The target is small ribosomal subunit protein bS16c from Nitzschia, or possibly one domain of it.

Target sequence: MLKLRLKKIGRKRAPSYRLVIMENSCRRDGRPIEEVGYYNPISKQYKFDGPKIKKWLNYGVKPTKTVFYLLKKAEII

Starting antibody Fv: VH: QVQLVQSGAEVKKPGSSVKVSCKASGYDFLVTTTNWVRQAPGQGLEWMGRVDNLIGYTDYAEKFKKRVTITADKSTSTAYMELSSLRSEDTAVYYCARSDIFGNELEYWGQGTLVTVSS VL: EIVLTQSPDFQSVTPKEKVTITCSANSAVNDMYWYQQKPDQSPKLWVHGTSKLASGVPSRFSGSGSGTDFTLTINSLEAEDAATYYCHHAYGSDNTFGGGTKVEIK

In silico complex, binder last:
């Protein structure tokens, strides 16, 4: 089952996130199918690829609750 | 309507701790950052720190980072600021203030909480 | 660390005259925010993005500046504008207020 989720990268004290299409947790090796954006909570900078995200959502990929709120705030959905 | 309601005034002894609450309503708490700003009597504004309410990331002013803890409770839409090892110079009004998760301006403010530290 | 220096600390100004408040940073900053605070009240967002007026702020107010030097201007002072004004920088981990400028009538 594919999910649209944040994947944490960077150091513990300098977190950054990639917005990714990823399989369910039992295959956790850190390799996403596709990266479709980023979010940096330190700088508050973000970039979400709206067209790619909407394409995956139309294929039935489900966002996590966290991603749903971010996409809504960014006006992609 | 957006509203931030803070806990009531407190009187504390030196060396103790205080925990101030900030309950949010009228907006989506999770897509905001809660900031804490204090103001000593007759003085200016002093930023203490913030929490990203969605992911829990915290950032503290250097002056306070060894004594302050800022948290968010998603289930109650409430942020908290705890300041330890209180001194008389910590006597101030403590404000919570909201910014958007992607923004930095302090758009809405709580009513303030007076904390008095005296022996 | 960013340090913001406001000038003047205090102004007493005749009604309908121009008020100018400056905010100088010790190094370049991208944006400046301004807040108005009246006695016994919480601060209110007044200007954001250096020059964008917050909702409900009268058009006699304007913000400007770039780099290290920023200004809040009141074209024609009204009695209700008597307050303390603070500049504010926030970007990443840098988050500081200026010392404030108290504006009084007369």
């Amino acid at each position: 089952m594919l999910k649209l989720r944040l994947k944490k990268i960077g150091r513990k004290r300098a977190p950054s996130y990639r917005l990714v299409i990823m399989e369910n947790s039992c295959r956790r090796d850190g390799r996403p199918i596709e990266e479709v954006g980023y979010y940096n909570p330190i700088s508050k900078q973000y970039k979400f690829d709206g067209p790619k995200i909407k394409k995956w959502l139309n294929y039935g990929v489900k966002p996590t609750k966290t991603v749903f709120y971010l996409l809504k705030k960014a006006e992609i959905i | 309507q957006v509203q931030l309601v803070q806990s009531g005034a407190e009187v504390k002894k030196p060396g103790s701790s205080v925990k101030v609450s900030c309950k949010a309503s009228g907006y989506d708490f999770l897509v905001t950052t809660t900031n804490w700003v204090r103001q000593a009597p007759g003085q200016g504004l002093e930023w203490m720190g913030r929490v990203d309410n969605l992911i829990g990331y915290t950032d503290y002013a250097e002056k306070f980072k060894k004594r302050v803890t800022i948290t968010a409770d998603k289930s109650t839409s409430t942020a908290y600021m705890e300041l330890s090892s209180l001194r008389s110079e910590d006597t101030a009004v403590y404000y919570c203030a909201r910014s958007d998760i992607f923004g930095n301006e302090l758009e809405y403010w709580g009513q303030g909480t007076l904390v008095t530290v005296s022996s | 660390e960013i340090v913001l220096t406001q000038s003047p600390d205090f102004q007493s100004v005749t009604p309908k005259e121009k008020v100018t408040i400056t905010c100088s940073a010790n190094s370049a900053v991208n944006d400046m925010y301004w807040y108005q605070q009246k006695p016994d009240q919480s601060p209110k967002l007044w200007v954001h993005g250096t020059s964008k007026l917050a909702s409900g702020v009268p058009s006699r107010f304007s913000g400007s500046g770039s780099g290290t030097d920023f200004t809040l201007t009141i074209n024609s002072l009204e009695a209700e504008d008597a307050a303390t004004y603070y500049c504010h920088h926030a970007y990443g981990s840098d988050n500081t207020f200026g010392g404030g400028t108290k504006v009084e009538i007369k």

Nothing here is measured in a lab: the structures are computed, and each effect is called from how a model rates the predicted interface.

The first step combines heavy p.Ile101Glu and p.Phe102Met (each chain is numbered sequentially), and predicted binding is greatly reduced. In the starting design, heavy Phe102 in CDR-H3 nestles among target Tyr39, Tyr46, Leu70, Lys73 and Ala74, while heavy Ile101 only grazes the surface. The variant has no reliable pose, but losing the ring and placing a charge beside that largely apolar patch could both be costly. The starting design remains the incumbent.

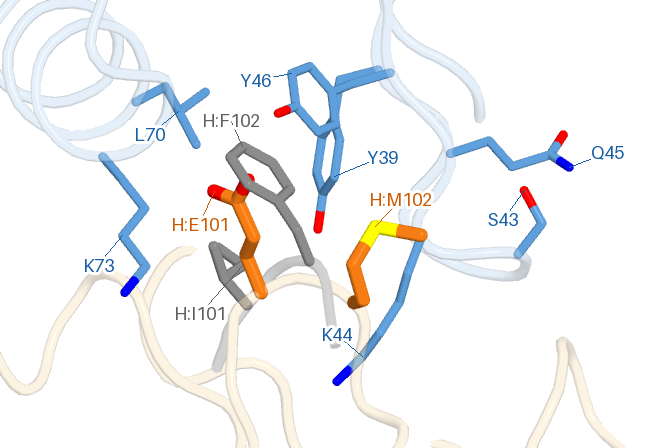
Heavy p.Phe102Met and p.Ile101Glu, laid onto the earlier pose near target Tyr39, Tyr46 and Leu70, with old side chains gray, new ones orange and target residues blue. Dashes in these pictures mark polar contacts in a single prediction; only those that persist from model to model count as bonds in the text.

In CDR-H2, heavy p.Arg50His with p.Leu54Trp is expected to reduce affinity. Heavy Arg50 hydrogen-bonds to the backbone of target Pro41 and Ile42, and heavy Leu54 rests against target Thr66 and Leu70. Histidine may fall short of that backbone and tryptophan may be too bulky, though the variant cannot be placed well enough to tell.

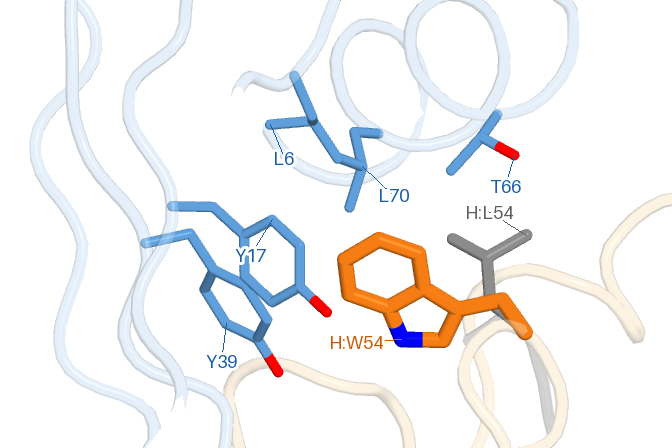
Heavy p.Leu54Trp with target Tyr39, Thr66 and Leu70.

Heavy p.Asp59Phe, alone, also reduces predicted binding. This CDR-H2 aspartate has no persistent contact with the target and the variant's pose is uncertain, so the contacts offer no explanation.

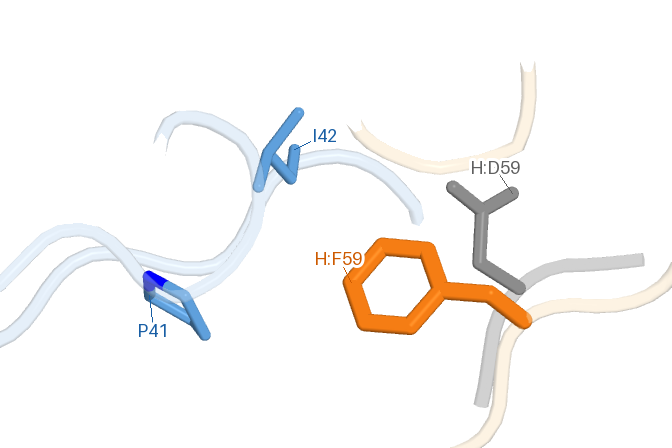
Heavy p.Asp59Phe with target Pro41 and Ile42.

With heavy p.Ile55Leu and p.Phe102Tyr, predicted binding is reduced. Heavy Ile55 in CDR-H2 lies against target Tyr17 and Pro41; leucine changes the branching there, while tyrosine adds a hydroxyl to the closely surrounded ring at heavy 102. Either could spoil a snug fit, but no dependable pose emerges to show which.

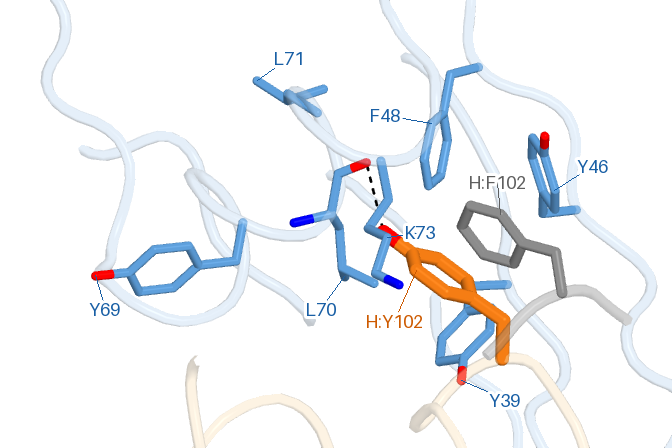
Heavy p.Phe102Tyr with target Tyr39, Tyr46, Phe48 and Leu70.

The next step, heavy p.Ile55Val with light p.Tyr91His, is expected to enhance affinity. Valine keeps isoleucine's beta branch and its packing with target Tyr17 and Pro41. In CDR-L3, light Tyr91 brushes target Ser43 and Gln45, whereas the histidine makes no lasting contact. Neither change plainly explains the gain, and the two are carried forward together in the new incumbent.

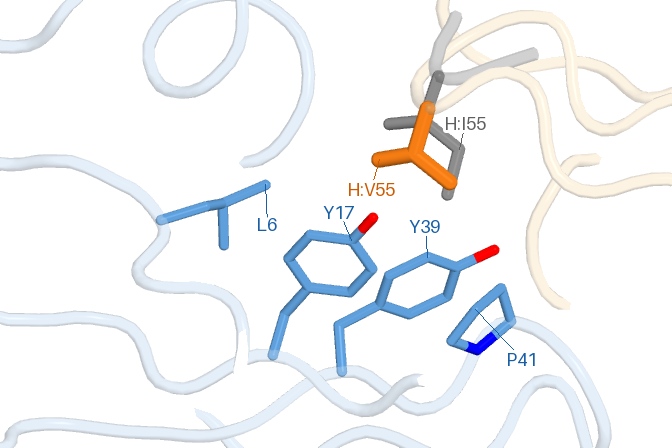
Heavy p.Ile55Val with target Tyr17, Tyr39 and Pro41.

Pairing heavy p.Arg50Ala with p.Ile101Glu reduces predicted binding. Alanine gives up the arginine's hydrogen bonds to the target backbone, and the antibody adopts a different pose. Where heavy Ile101 leans on target Tyr39 in the incumbent, the glutamate forms salt bridges with target Lys3 and Arg5, touches Thr64 and makes a main-chain hydrogen bond with Lys65. These new pairings apparently do not make up for leaving the original arrangement.

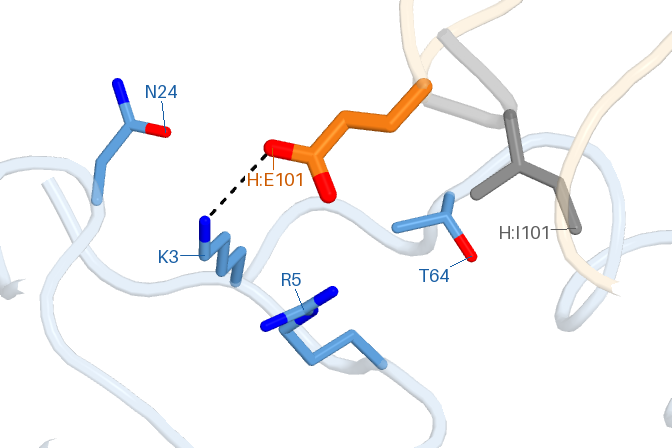
Heavy p.Ile101Glu with target Lys3, Arg5 and Thr64, the old binder laid onto the new pose.

Heavy p.Ser99Gly plus p.Ile101Phe is expected to reduce affinity sharply. Glycine removes the hydroxyl of heavy Ser99, a hydrogen-bond partner of target Lys44, and may loosen CDR-H3, while phenylalanine may crowd target Tyr39. Both ideas are inferences from the incumbent, since the variant finds no convincing pose.

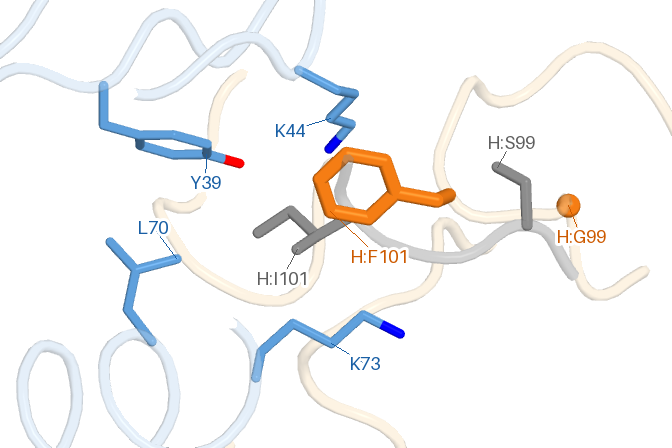
Heavy p.Ile101Phe and p.Ser99Gly with target Tyr39, Lys44, Leu70 and Lys73.

When heavy p.Val31Glu is joined with p.Ile101Leu, predicted binding is reduced. In CDR-H1, heavy Val31 sits against target Tyr69 and Lys73; glutamate keeps the Lys73 contact but trades Tyr69 for a salt bridge to target Lys72, which heavy Asp28 now engages too. Heavy Leu101 only skims target Tyr39, although heavy Val55 picks up that ring. Salt bridges, often worth little when exposed to water, may not repay the lost packing.

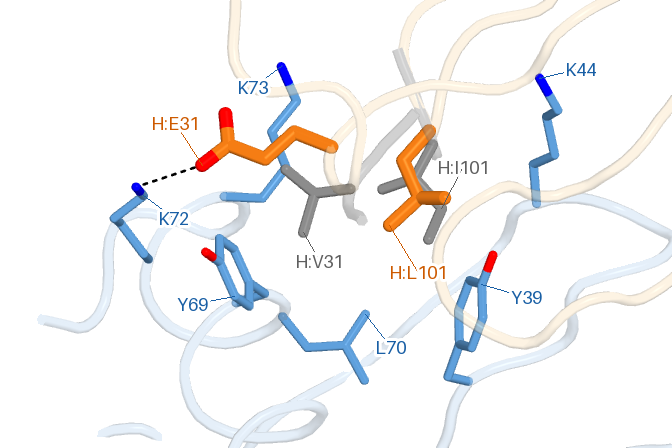
Heavy p.Val31Glu and p.Ile101Leu with target Tyr39, Tyr69, Lys72 and Lys73.

Two CDR-H1 mutations, heavy p.Leu30Ile and p.Thr33Asp, improve predicted binding. Isoleucine keeps the contact with target Tyr69 and adds Thr66, and aspartate turns a hydrogen bond to target Lys44 into a salt bridge. A negative charge plausibly suits this spot, because that lysine lies near the positive heavy Arg50. The step does not separate the two mutations, and both enter the incumbent.

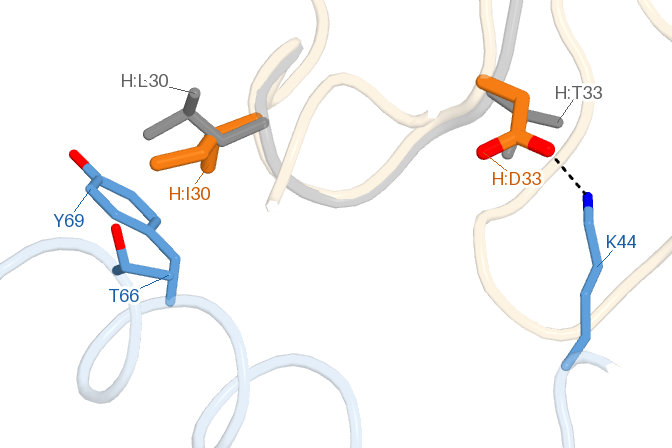
Heavy p.Leu30Ile and p.Thr33Asp with target Lys44, Thr66 and Tyr69.

The reversion heavy p.Ile30Leu, together with heavy p.Ser99Glu, is expected to reduce affinity. Leucine lets go of target Thr66. Glutamate replaces the serine's hydrogen bond to target Lys44 with a salt bridge, and heavy Ile101 gains a backbone hydrogen bond to the same lysine. With heavy Asp33 already there, a second carboxylate may be one too many, or the lost packing may be responsible.

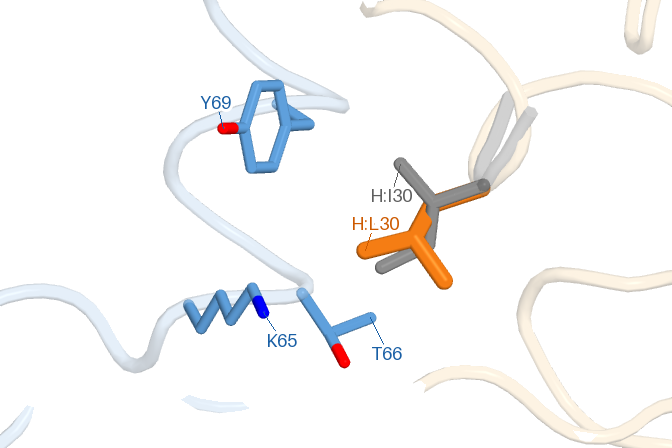
Heavy p.Ile30Leu with target Lys65, Thr66 and Tyr69.

After heavy p.Leu54Asp and p.Val55Phe, predicted binding is greatly reduced. In the incumbent, these two residues cover a mostly hydrophobic surface made of target Tyr17, Tyr39, Pro41, Thr66 and Leu70. The variant's placement is unreliable, but burying an aspartate there is probably expensive, and phenylalanine may overfill the valine's space.

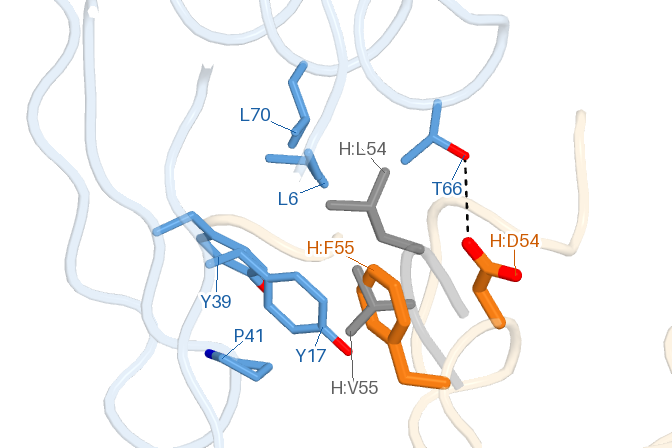
Heavy p.Val55Phe and p.Leu54Asp with target Tyr17, Tyr39, Pro41, Thr66 and Leu70.

A single CDR-H3 mutation, heavy p.Gly103His, is expected to enhance affinity, and it joins the incumbent. Histidine makes the same backbone hydrogen bond to target Lys44 as glycine and adds no new contact. The contacts therefore leave the gain unexplained, though replacing a flexible glycine might steady the loop.

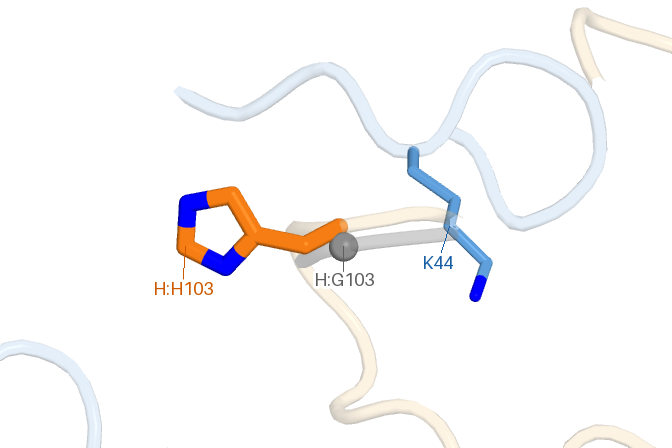
Heavy p.Gly103His with target Lys44.

Heavy p.Ile101Glu, this time with p.Phe102Tyr, strongly reduces predicted binding. The isoleucine makes only glancing contact, while the phenylalanine still fills its site beside target Tyr39, Tyr46 and Leu70. No trustworthy pose results. Both mutations add polarity near a hydrophobic patch, a likely liability, but neither has been tested alone.

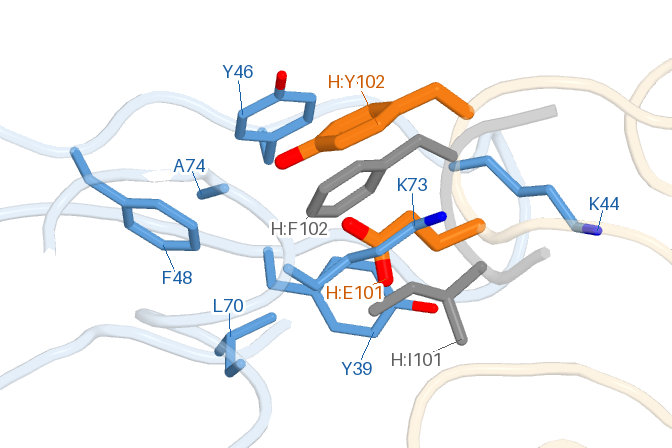
Heavy p.Phe102Tyr and p.Ile101Glu, laid onto the earlier pose with target Tyr39, Tyr46, Leu70 and Ala74.

On its own, heavy p.Ile101Gln is expected to reduce affinity. Glutamine engages target Tyr39 more closely than isoleucine does, adding a hydrogen bond, and makes a backbone hydrogen bond to target Lys44, which also gains a salt bridge to heavy Asp52. However, that lysine loses its hydrogen bonds to heavy Ser99, Asp100 and His103. A residue with little direct contact may thus matter by preserving its neighbours' network.

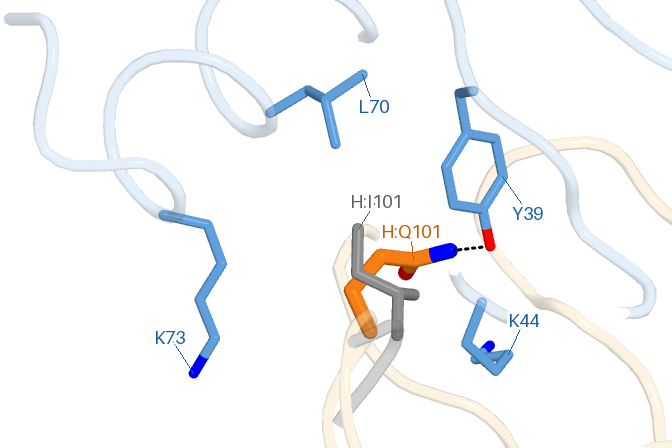
Heavy p.Ile101Gln with target Tyr39, Lys44, Leu70 and Lys73.

Trimming two side chains, with heavy p.Leu54Val and p.Ile101Val, reduces predicted binding. Each valine meets the same target residues as its predecessor. Elsewhere, heavy Val31 gains contact with target Leu70, and the incumbent's salt bridge from heavy Asp28 to target Lys72 disappears. That loss, or looser filling by the smaller side chains, could account for the result.

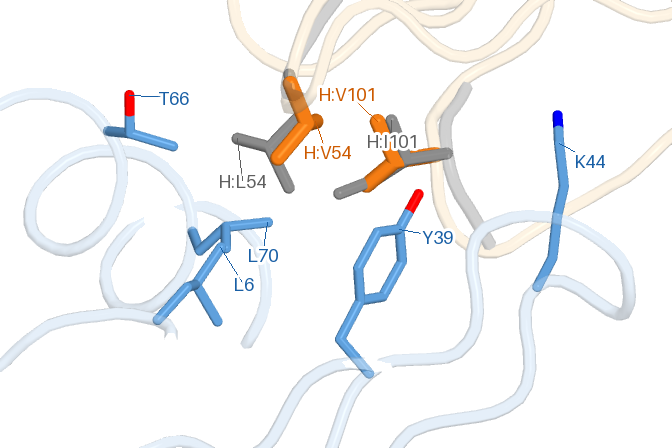
Heavy p.Leu54Val and p.Ile101Val with target Tyr39, Lys44, Thr66 and Leu70.

With light p.Asp31Glu in CDR-L1, predicted binding is essentially unchanged, and the incumbent stays. The charge is conserved, and neither side chain holds a contact with the target.

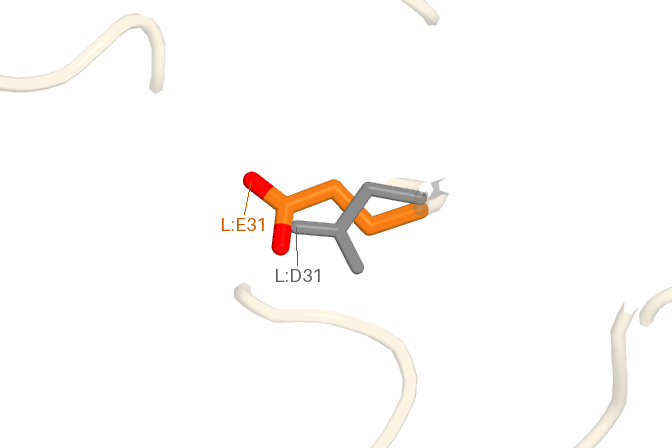
Light p.Asp31Glu, with no target residue near enough to be drawn.

Heavy p.Asp100Tyr alongside light p.Gly92Ser is expected to reduce affinity. Tyrosine retains the backbone hydrogen bond to target Lys44 and still lies against target Lys73, but cannot form the aspartate's salt bridge with it. The bridge from heavy Asp28 to target Lys72 goes too, while light Ser92 merely brushes target Ile42 and Ser43. Lost charge pairing seems the likeliest cause.

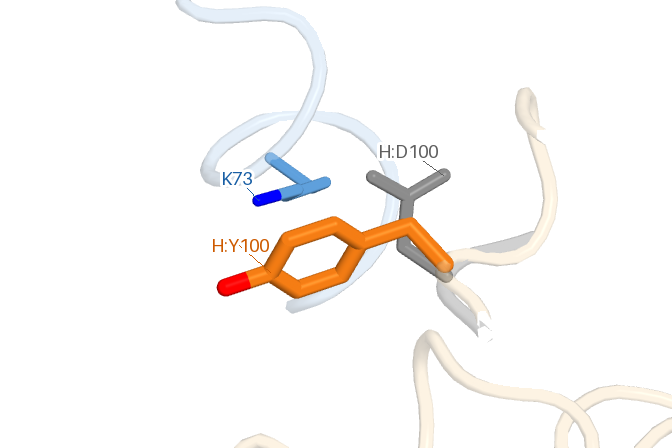
Heavy p.Asp100Tyr with target Lys73.

The best design overall carries heavy p.Leu30Ile, p.Thr33Asp, p.Ile55Val and p.Gly103His, plus light p.Tyr91His. Its predicted binding is greatly improved over the start, and its interface is modelled with confidence.

Final sequence: VH: QVQLVQSGAEVKKPGSSVKVSCKASGYDFIVTDTNWVRQAPGQGLEWMGRVDNLVGYTDYAEKFKKRVTITADKSTSTAYMELSSLRSEDTAVYYCARSDIFHNELEYWGQGTLVTVSS VL: EIVLTQSPDFQSVTPKEKVTITCSANSAVNDMYWYQQKPDQSPKLWVHGTSKLASGVPSRFSGSGSGTDFTLTINSLEAEDAATYYCHHAHGSDNTFGGGTKVEIK

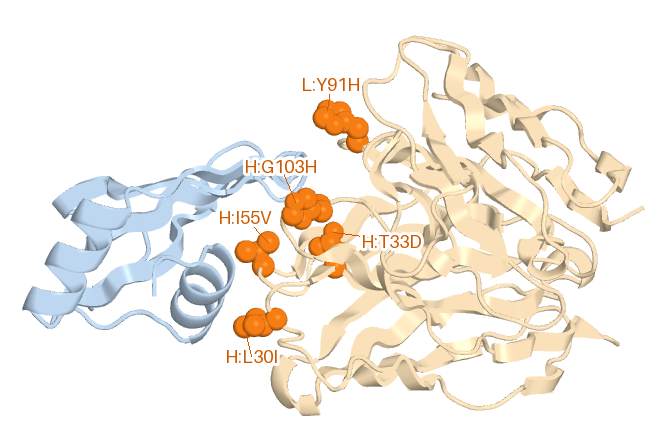
The whole final complex, with the target pale blue, the binder pale orange and side chains that differ from the start as orange spheres.

For this target, the predictions favor an interface carried by the heavy chain, with closely fitted hydrophobic side chains. These are phenylalanine at heavy 102 against target Tyr39, Tyr46 and Leu70, leucine at heavy 54, valine at heavy 55, and aliphatic residues at heavy 30 and 31 over target Tyr69. Heavy Tyr57 on target Pro15, Pro41 and Ile42, and heavy Asp52 bonded to target Tyr39, also take part but are never varied.

Around this core, they favor short acidic partners for the target's lysines: heavy Asp33 for Lys44, heavy Asp28 for Lys72 and heavy Asp100 for Lys73. The preferred design also holds target Lys44 through heavy Ser99 and backbone hydrogen bonds from heavy Asp100 and His103, keeps isoleucine at heavy 101, and reaches the target backbone with heavy Arg50. Although most mutations come in pairs, the predictions argue against adding polarity or bulk to the hydrophobic core, and against new polar contacts that come at the expense of existing packing or the network around target Lys44.